# Antibody variants against an antitoxin domain

The target was the Antitoxin Xre/MbcA/ParS-like toxin-binding domain-containing protein: MDIETWNKYVDCFRKEFDSCDFKDELINVCGGYDDVACAVFFHTRSNAIKWMNSKLPALENKIPRQEIDNGNIISVRKVILRMPC

The starting antibody Fv, numbered sequentially along each chain, was: VH: EVQLVQSGAEVKKPGASVKVSCKASGYTPLFSIDHWVRQAPGQGLEWIGGINAEKGVIKYRQKFQGRVTMTADTSTSTVYMELSSLRSEDTAVYYCARQEYDLFYGPTTVVLDVWGQGTLVTVSS VL: DVQVTQSPSSLSASVGDRVTITCRSSQSLVQDDGDKWLSWYLHKPGKAPQLLIYEASNRASGVPDRFSGSGSGTDFTLTISSLQPEDFATYYCMQGYEYPLTFGQGTKVEIK

Backbone model:
């Protein structure tokens, strides 16, 4: 998926991200990627930090934070795109 | 453990509106999307639309666009479907059905795993 | 819109029979990761529909082993290996691949 399509997807959630009480912490856990932080907050709300630090079956039981640290952010974005709205 | 309990049967005249409620009871730690499905006499199941109250997302089948409104009251765990400009062909049993999903499992297919008991809506002159 | 079509529309069977119902989709229901977005439901008059099979082949909780699902792409099958008295009902497939969600027209399984 190209970055333009991803950015359009995330733009749908940016207004709600302003309501996040732990915005700076979540961005930091997302490796500084505020697009990922924005989308994760939309889908998981108060569970966002926990989600980023959990082994996810959809990510081959890998941890999203570790995957971003390892340069695999595209895999994390793909999992996010498939989360139910 | 989750149960969906719907409001009672309704008899309406053509041109009127009906509002059906669907209250969830029991413990639900998962996020959910509540769907409405109907069955007219002698017909199959027909999806009307769905609402994700937590995310504020609503989808309607095109043929109902403009006549259906879905709302939610999260404080009472209740979703509503209102259908206006009723016609005789709207006579049906209306079901609410819940799609539950686990945030930590990742992407899931759309599955309607919990259903309400159904609400008969009869439209007759 | 994705169309799903069931075959047959009805069938008559006896207790103990093997029953097979097919569902054909107008497009593939398989996601990039291999997930199959088809489910099967049982519906009896006066009762709510009941989920039987999700993701084409997984039995829902409490569903007896005699129910099995298979298929991929556009062709899916529900099999009842040994029909029981409580299995006389109408069966529906549903695609969850894209909105609007669509059901097959149903297959009525009747006592012979």
């Amino acid at each position: 998926m190209d970055i333009e399509t991803w950015n359009k997807y995330v733009d749908c959630f940016r207004k709600e991200f302003d309501s996040c009480d732990f915005k700076d912490e979540l961005i930091n856990v997302c490796g500084g990627y505020d697009d990922v932080a924005c989308a994760v907050f939309f889908h998981t709300r108060s569970n966002a930090i926990k989600w980023m630090n959990s082994k996810l079956p959809a990510l081959e039981n890998k941890i999203p934070r570790q995957e971003i640290d390892n340069g695999n952010i595209i895999s994390v974005r793909k999992v996010i795109l498939r989360m139910p709205c | 453990e989750v149960q969906l309990v719907q409001s009672g049967a309704e008899v309406k005249k053509p041109g009127a509106s009906v509002k059906v409620s669907c209250k969830a009871s029991g413990y639900t730690p998962l996020f959910s999307i509540d769907h409405w499905v109907r069955q007219a006499p002698g017909q199959g199941l027909e999806w009307i639309g769905g609402i994700n109250a937590e995310k504020g997302v609503i989808k309607y089948r095109q043929k109902f666009q403009g006549r259906v409104t879905m709302t939610a009251d999260t404080s009472t765990s209740t979703v509503y479907m209102e259908l206006s400009s009723l016609r005789s062909e709207d006579t049906a049993v209306y079901y609410c059905a819940r799609q539950e999903y686990d945030l930590f499992y990742g992407p899931t297919t759309v599955v309607l795993d919990v259903w309400g008991q159904g609400t008969l809506v009869t439209v007759s002159s | 819109d994705v169309q799903v079509t069931q075959s047959p529309s009805s069938l008559s069977a006896s207790v103990g029979d093997r029953v097979t119902i097919t569902c054909r989709s107008s497009q593939s229901l398989v996601q990039d990761d291999g997930d199959k977005w088809l489910s099967w439901y049982l519906h009896k008059p006066g009762k709510a529909p009941q989920l039987l099979i999700y993701e084409a082949s997984n039995r829902a909780s409490g569903v007896p082993d005699r129910f099995s699902g298979s298929g991929s792409g556009t062709d899916f099958t529900l099999t009842i290996s040994s029909l029981q008295p409580e299995d006389f009902a109408t069966y529906y497939c549903m695609q969850g691949y894209e909105y609007p969600l669509t059901f097959g027209q149903g297959t009525k399984v009747e006592i012979k």

Every structure and binding verdict here came from computation, not experiment.

## Round 1: heavy-chain glutamine 99 to tryptophan and phenylalanine 104 to tyrosine; light-chain aspartate 33 to arginine

Heavy-chain Gln99 grazed target Pro84, while Phe104 lay against target Asn47, Lys50, Trp51, Ser54 and Leu56. Light-chain Asp33 formed a salt bridge with target Arg82.

These mutations, it seemed, left predicted affinity lower. No reliable pose emerged, so the cause stayed open, although arginine might have repelled Arg82.

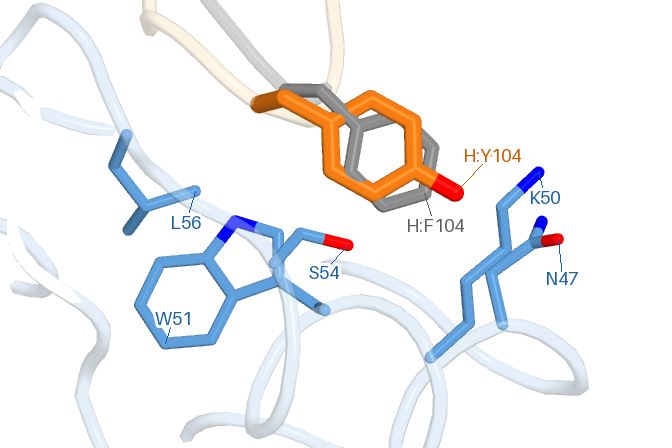
Heavy-chain phenylalanine 104 (gray) to tyrosine (orange), with target Asn47, Lys50, Trp51, Ser54 and Leu56 (blue). Each close-up shows one of several predicted models, with close polar atoms joined by dashes; the description keeps to bonds found in a majority of the models.

## Round 2: heavy-chain phenylalanine 104 to glutamate

Here only the ring beside target Trp51 and Leu56 was replaced. When the binder carried glutamate, its computed affinity fell. The pose was uncertain, but a charge probably suited that partly hydrophobic patch poorly.

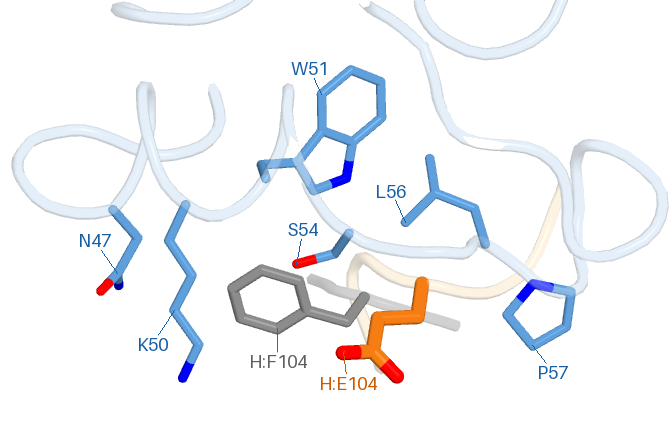
Heavy-chain phenylalanine 104 to glutamate, with target Asn47, Lys50, Trp51, Ser54, Leu56 and Pro57.

## Round 3: heavy-chain tyrosine 101 to serine

Tyr101 rested on target Pro84. What serine produced was weaker predicted binding, without a dependable pose. Aromatic rings stack well on proline, and serine presumably offered too little surface.

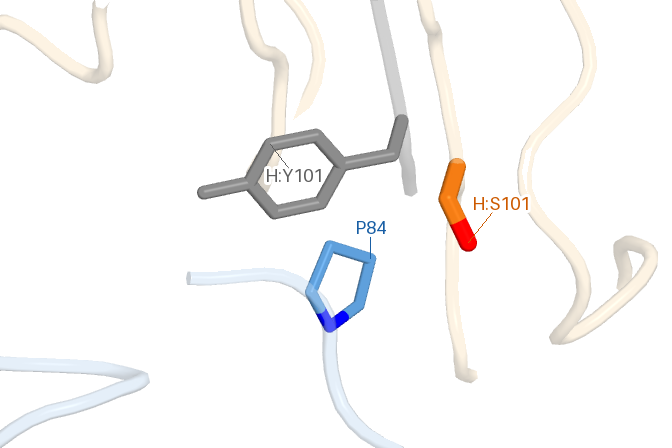
Heavy-chain tyrosine 101 to serine, with target Pro84.

## Round 4: heavy-chain phenylalanine 31 to tyrosine; light-chain glutamine 31 to glutamate and aspartate 35 to glutamine

Heavy-chain Phe31 had no lasting contact. Light-chain Gln31 leaned on target Arg82, and light-chain Asp35 paired with its charge.

The computed verdict was roughly neutral for binding, so the start remained the current lead. Heavy-chain Tyr31 skimmed target Asn47, while light-chain Glu31 gained a salt bridge to Arg82 and Gln35 lost contact, perhaps an even trade.

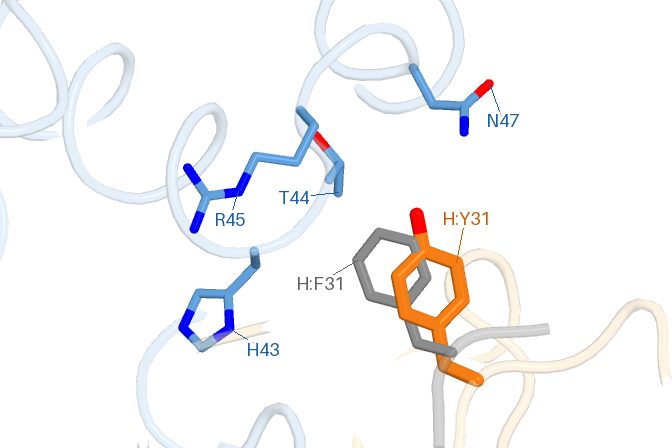
Heavy-chain phenylalanine 31 to tyrosine, with target His43, Thr44, Arg45 and Asn47.

## Round 5: heavy-chain tyrosine 101 to methionine

A flexible, hydrophobic side chain replaced the ring on target Pro84. The substitution reduced predicted affinity, and no convincing pose formed. Alongside serine, this suggested that the flat ring itself mattered.

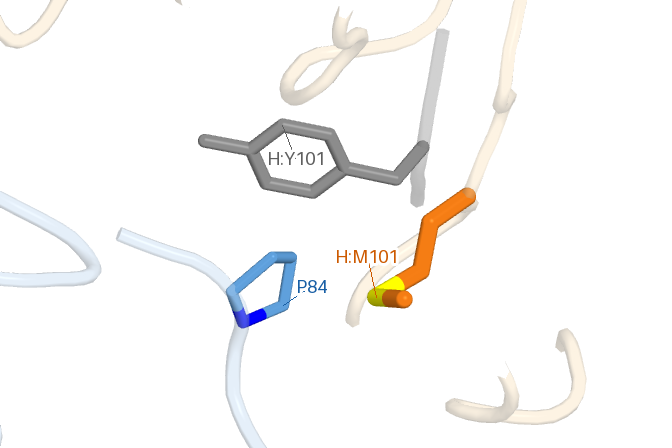
Heavy-chain tyrosine 101 to methionine, with target Pro84.

## Round 6: heavy-chain lysine 55 to isoleucine and glutamine 99 to tyrosine; light-chain aspartate 33 to tryptophan

Heavy-chain Lys55 touched target Phe42, His43 and Cys85, hydrogen-bonding to His43 and the Pro84 backbone. Heavy-chain Gln99 brushed Pro84, and light-chain Asp33 paired with target Arg82.

The trio appeared to leave modelled affinity higher, and this became the current lead. Ile55 kept lysine's packing and traded its hydrogen bonds for a backbone bond and packing with target Arg45. Tyr99 settled on Pro84, and Trp33 on target Leu81 and Arg82, though heavy-chain Asn52 and Val57 stopped packing against Cys85. Added nonpolar contact may have helped, but no mutation could be credited individually.

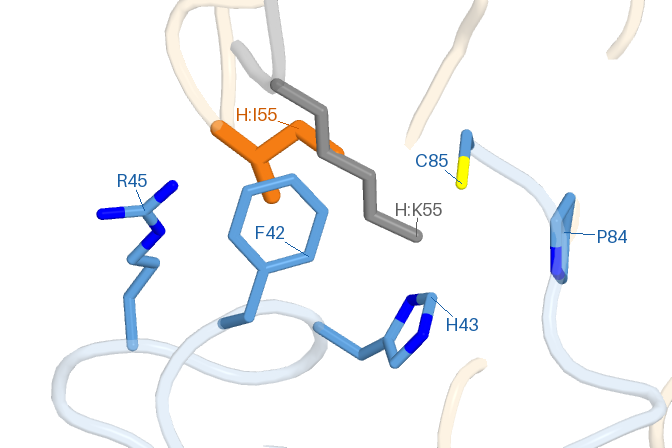
Heavy-chain lysine 55 to isoleucine, with target Phe42, His43, Arg45, Pro84 and Cys85.

## Round 7: heavy-chain phenylalanine 31 to leucine and isoleucine 55 to asparagine

Phe31 skimmed target His43, Thr44 and Asn47, while Ile55 met target Phe42, His43, Arg45 and Cys85. With both replaced, expected affinity fell.

Leu31 found no steady partner. Asn55 kept the backbone bond but packed only against Phe42, and heavy-chain Asn52 and Val57 replaced Ile33 against Cys85. A polar side chain at 55 possibly covered this patch less well.

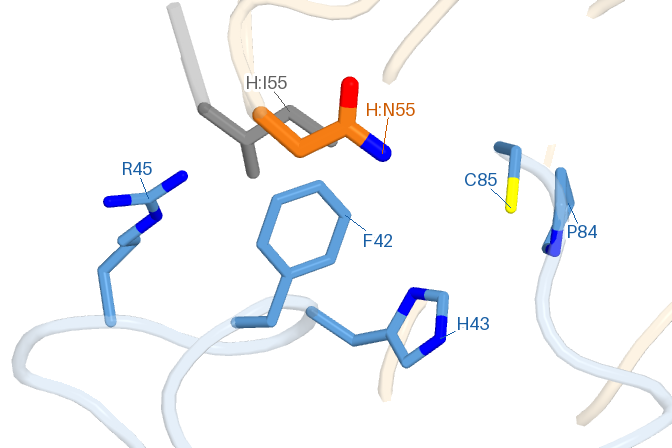
Heavy-chain isoleucine 55 to asparagine, with target Phe42, His43, Arg45, Pro84 and Cys85.

## Round 8: heavy-chain threonine 108 to tryptophan

Thr108 scarcely reached target Arg82. What tryptophan produced was far tighter predicted binding, and it joined the current lead.

Its rings spanned target Ala58, Val79, Arg82, Met83 and Pro84. Covering this largely hydrophobic surface apparently outweighed lost packing between heavy-chain Pro107 and Arg82, and between light-chain Trp33 and target Leu81.

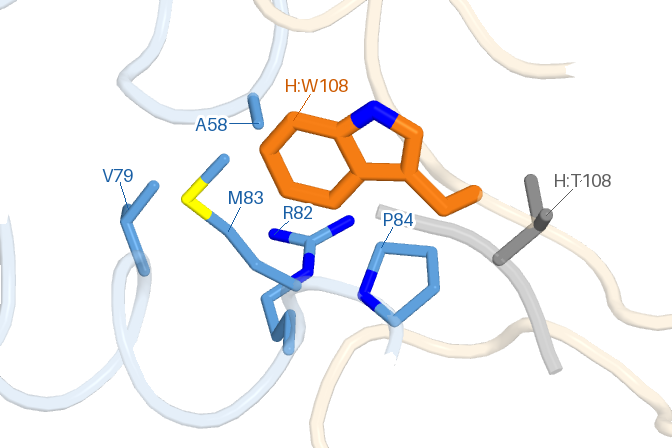
Heavy-chain threonine 108 to tryptophan, with target Ala58, Val79, Arg82, Met83 and Pro84.

## Round 9: heavy-chain tryptophan 108 to phenylalanine; light-chain tryptophan 33 to aspartate

Trp108 covered that surface, and Trp33 lay on target Arg82. The modelled verdict was destabilizing for binding.

Asp33 kept the packing and restored a salt bridge, but Phe108 missed target Ala58 and Val79. The smaller ring's shorter reach was a plausible cause.

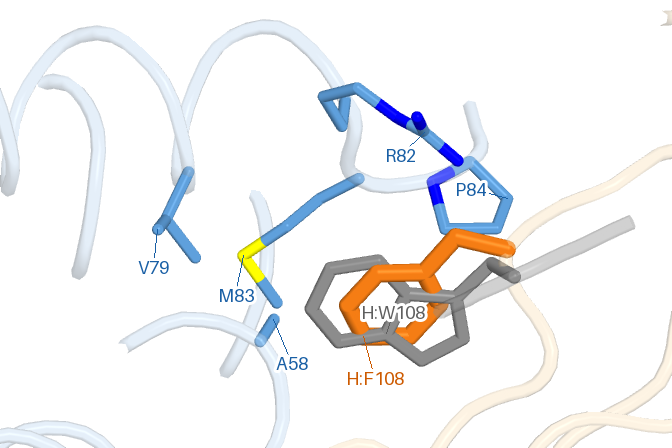
Heavy-chain tryptophan 108 to phenylalanine, with target Ala58, Val79, Arg82, Met83 and Pro84.

## Round 10: heavy-chain tyrosine 99 to glutamine and leucine 103 to isoleucine

Tyr99 sat on target Pro84. Leu103 contacted target Thr44 and Asn47, its backbone hydrogen-bonding to target Trp51. The substitutions enhanced predicted affinity, and both were carried forward.

Ile103 preserved leucine's contacts and added target Met83, while Gln99 only brushed Pro84. Isoleucine's branching may have fitted better, though neither mutation was tested alone.

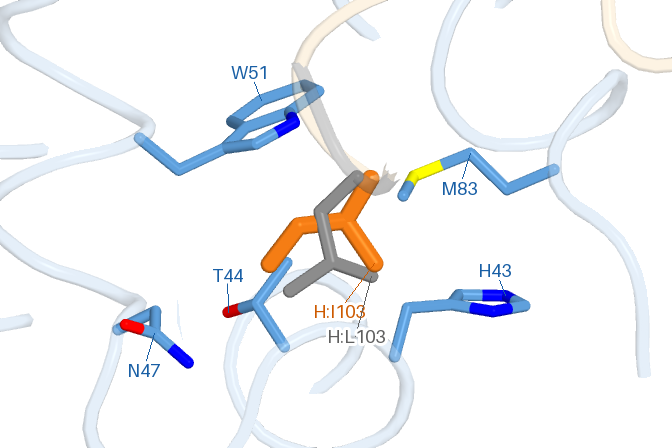
Heavy-chain leucine 103 to isoleucine, with target His43, Thr44, Asn47, Trp51 and Met83.

## Round 11: heavy-chain tyrosine 101 to histidine and proline 107 to alanine

Tyr101 lay against target Pro84, and Pro107 grazed target Arg82. The pair, it seemed, left computed affinity far lower.

His101 still met Pro84, and Ala107 brushed target Ala58 and Arg82. Heavy-chain Asn52 lost target Cys85 and Trp108 lost Ala58, although contacts formed elsewhere. Removing proline might have loosened the loop, but the contacts hardly explained so large a drop.

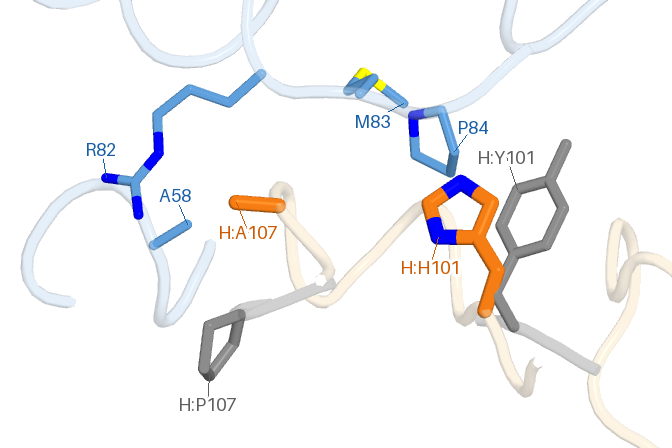
Heavy-chain tyrosine 101 to histidine and proline 107 to alanine, with target Ala58, Arg82, Met83 and Pro84.

## Round 12: heavy-chain glycine 106 to arginine

Gly106 lightly touched target Pro57 and Ala58. With arginine there, predicted affinity fell.

Arg106 pressed against Ala58 and heavy-chain Ile103 against target Trp51, but heavy-chain Asn52 lost its packing and hydrogen bond with target Cys85. Perhaps the added bulk shifted the fit.

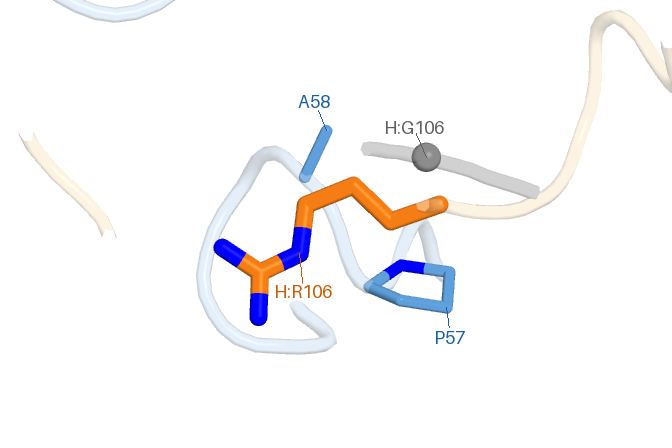
Heavy-chain glycine 106 to arginine, with target Pro57 and Ala58.

## Round 13: heavy-chain isoleucine 55 to lysine and tryptophan 108 to phenylalanine; light-chain tryptophan 33 to tyrosine

Ile55 engaged target Phe42, His43, Arg45 and Cys85, Trp108 covered the patch around target Met83, and Trp33 met target Arg82. What these mutations produced was far weaker modelled binding.

Lys55 regained hydrogen bonds but lost Arg45 and Cys85, and Phe108 again missed target Ala58 and Val79. On the light chain, Tyr33 added target Lys78 and Asp35 paired with Arg82, apparently without offsetting the lost packing.

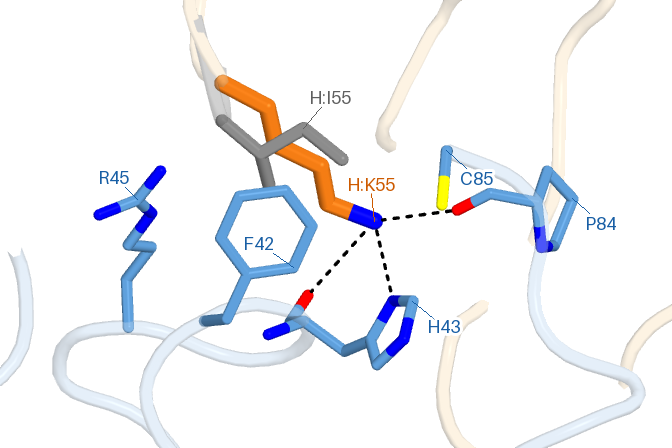
Heavy-chain isoleucine 55 to lysine, with target Phe42, His43, Arg45, Pro84 and Cys85.

## Round 14: heavy-chain glutamate 54 to threonine and tryptophan 108 to tyrosine

Glu54 skimmed target Arg45, and Trp108 occupied its hydrophobic patch. The computed verdict was destabilizing for binding.

Thr54 likewise skimmed Arg45, whereas Tyr108, like phenylalanine, fell short of target Ala58 and Val79. A single ring again seemed too small.

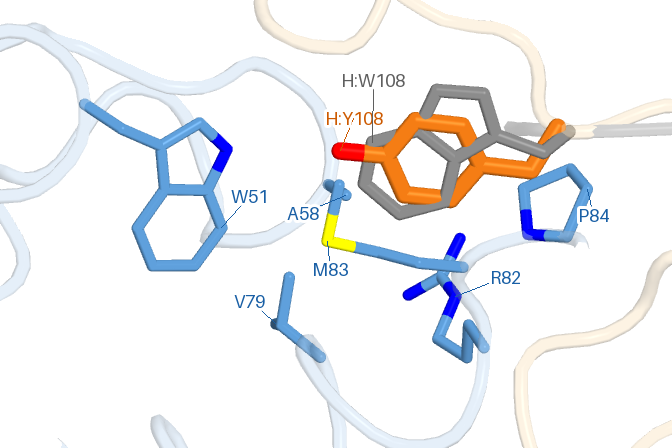
Heavy-chain tryptophan 108 to tyrosine, with target Trp51, Ala58, Val79, Arg82, Met83 and Pro84.

## Round 15: heavy-chain isoleucine 33 to leucine, phenylalanine 104 to leucine and glycine 106 to arginine

Ile33 brushed target Pro84 and Cys85, Phe104 rested on target Lys50, Trp51, Ser54 and Leu56, and Gly106 grazed target Pro57 and Ala58.

The substitutions sharply reduced predicted affinity. No trustworthy pose showed why, though earlier single mutations cast suspicion on positions 104 and 106.

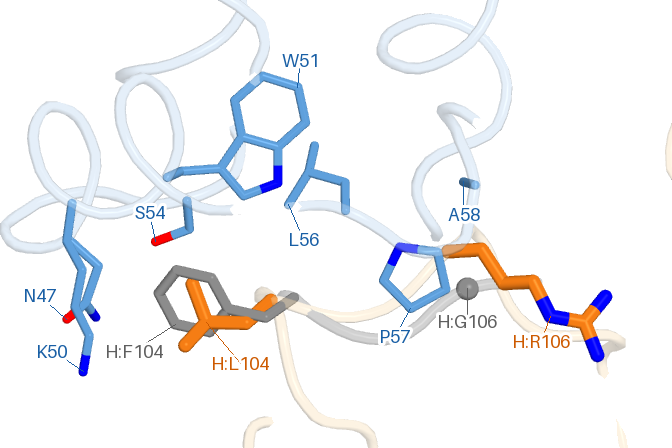
Heavy-chain phenylalanine 104 to leucine and glycine 106 to arginine, with target Asn47, Lys50, Trp51, Ser54, Leu56, Pro57 and Ala58.

## What the predictions favored

The best design came from round 10, with predicted binding far above the start. It differed by heavy-chain Ile55, Ile103 and Trp108 and light-chain Trp33: VH: EVQLVQSGAEVKKPGASVKVSCKASGYTPLFSIDHWVRQAPGQGLEWIGGINAEIGVIKYRQKFQGRVTMTADTSTSTVYMELSSLRSEDTAVYYCARQEYDIFYGPWTVVLDVWGQGTLVTVSS VL: DVQVTQSPSSLSASVGDRVTITCRSSQSLVQDWGDKWLSWYLHKPGKAPQLLIYEASNRASGVPDRFSGSGSGTDFTLTISSLQPEDFATYYCMQGYEYPLTFGQGTKVEIK

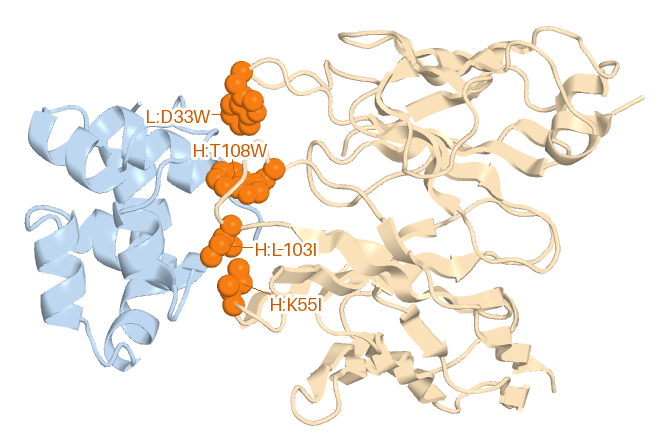
The final complex, with the target pale blue, the binder pale orange and side chains differing from the start as orange spheres.

The predictions favored broad aromatic packing from the heavy chain's third binding loop: tryptophan at 108 to reach target Ala58 and Val79, tyrosine at 101 on target Pro84, and phenylalanine at 104 beside target Trp51 and Leu56. Support came only from combined mutations for heavy-chain Ile55 near target Phe42, heavy-chain Ile103 against target Met83, and light-chain Trp33 on target Arg82.

They disfavored smaller rings at heavy-chain 108, every replacement tried at 101 and 104, and arginine in place of Gly106. Salt bridges to target Arg82 did not appear to make up for lost hydrophobic contact.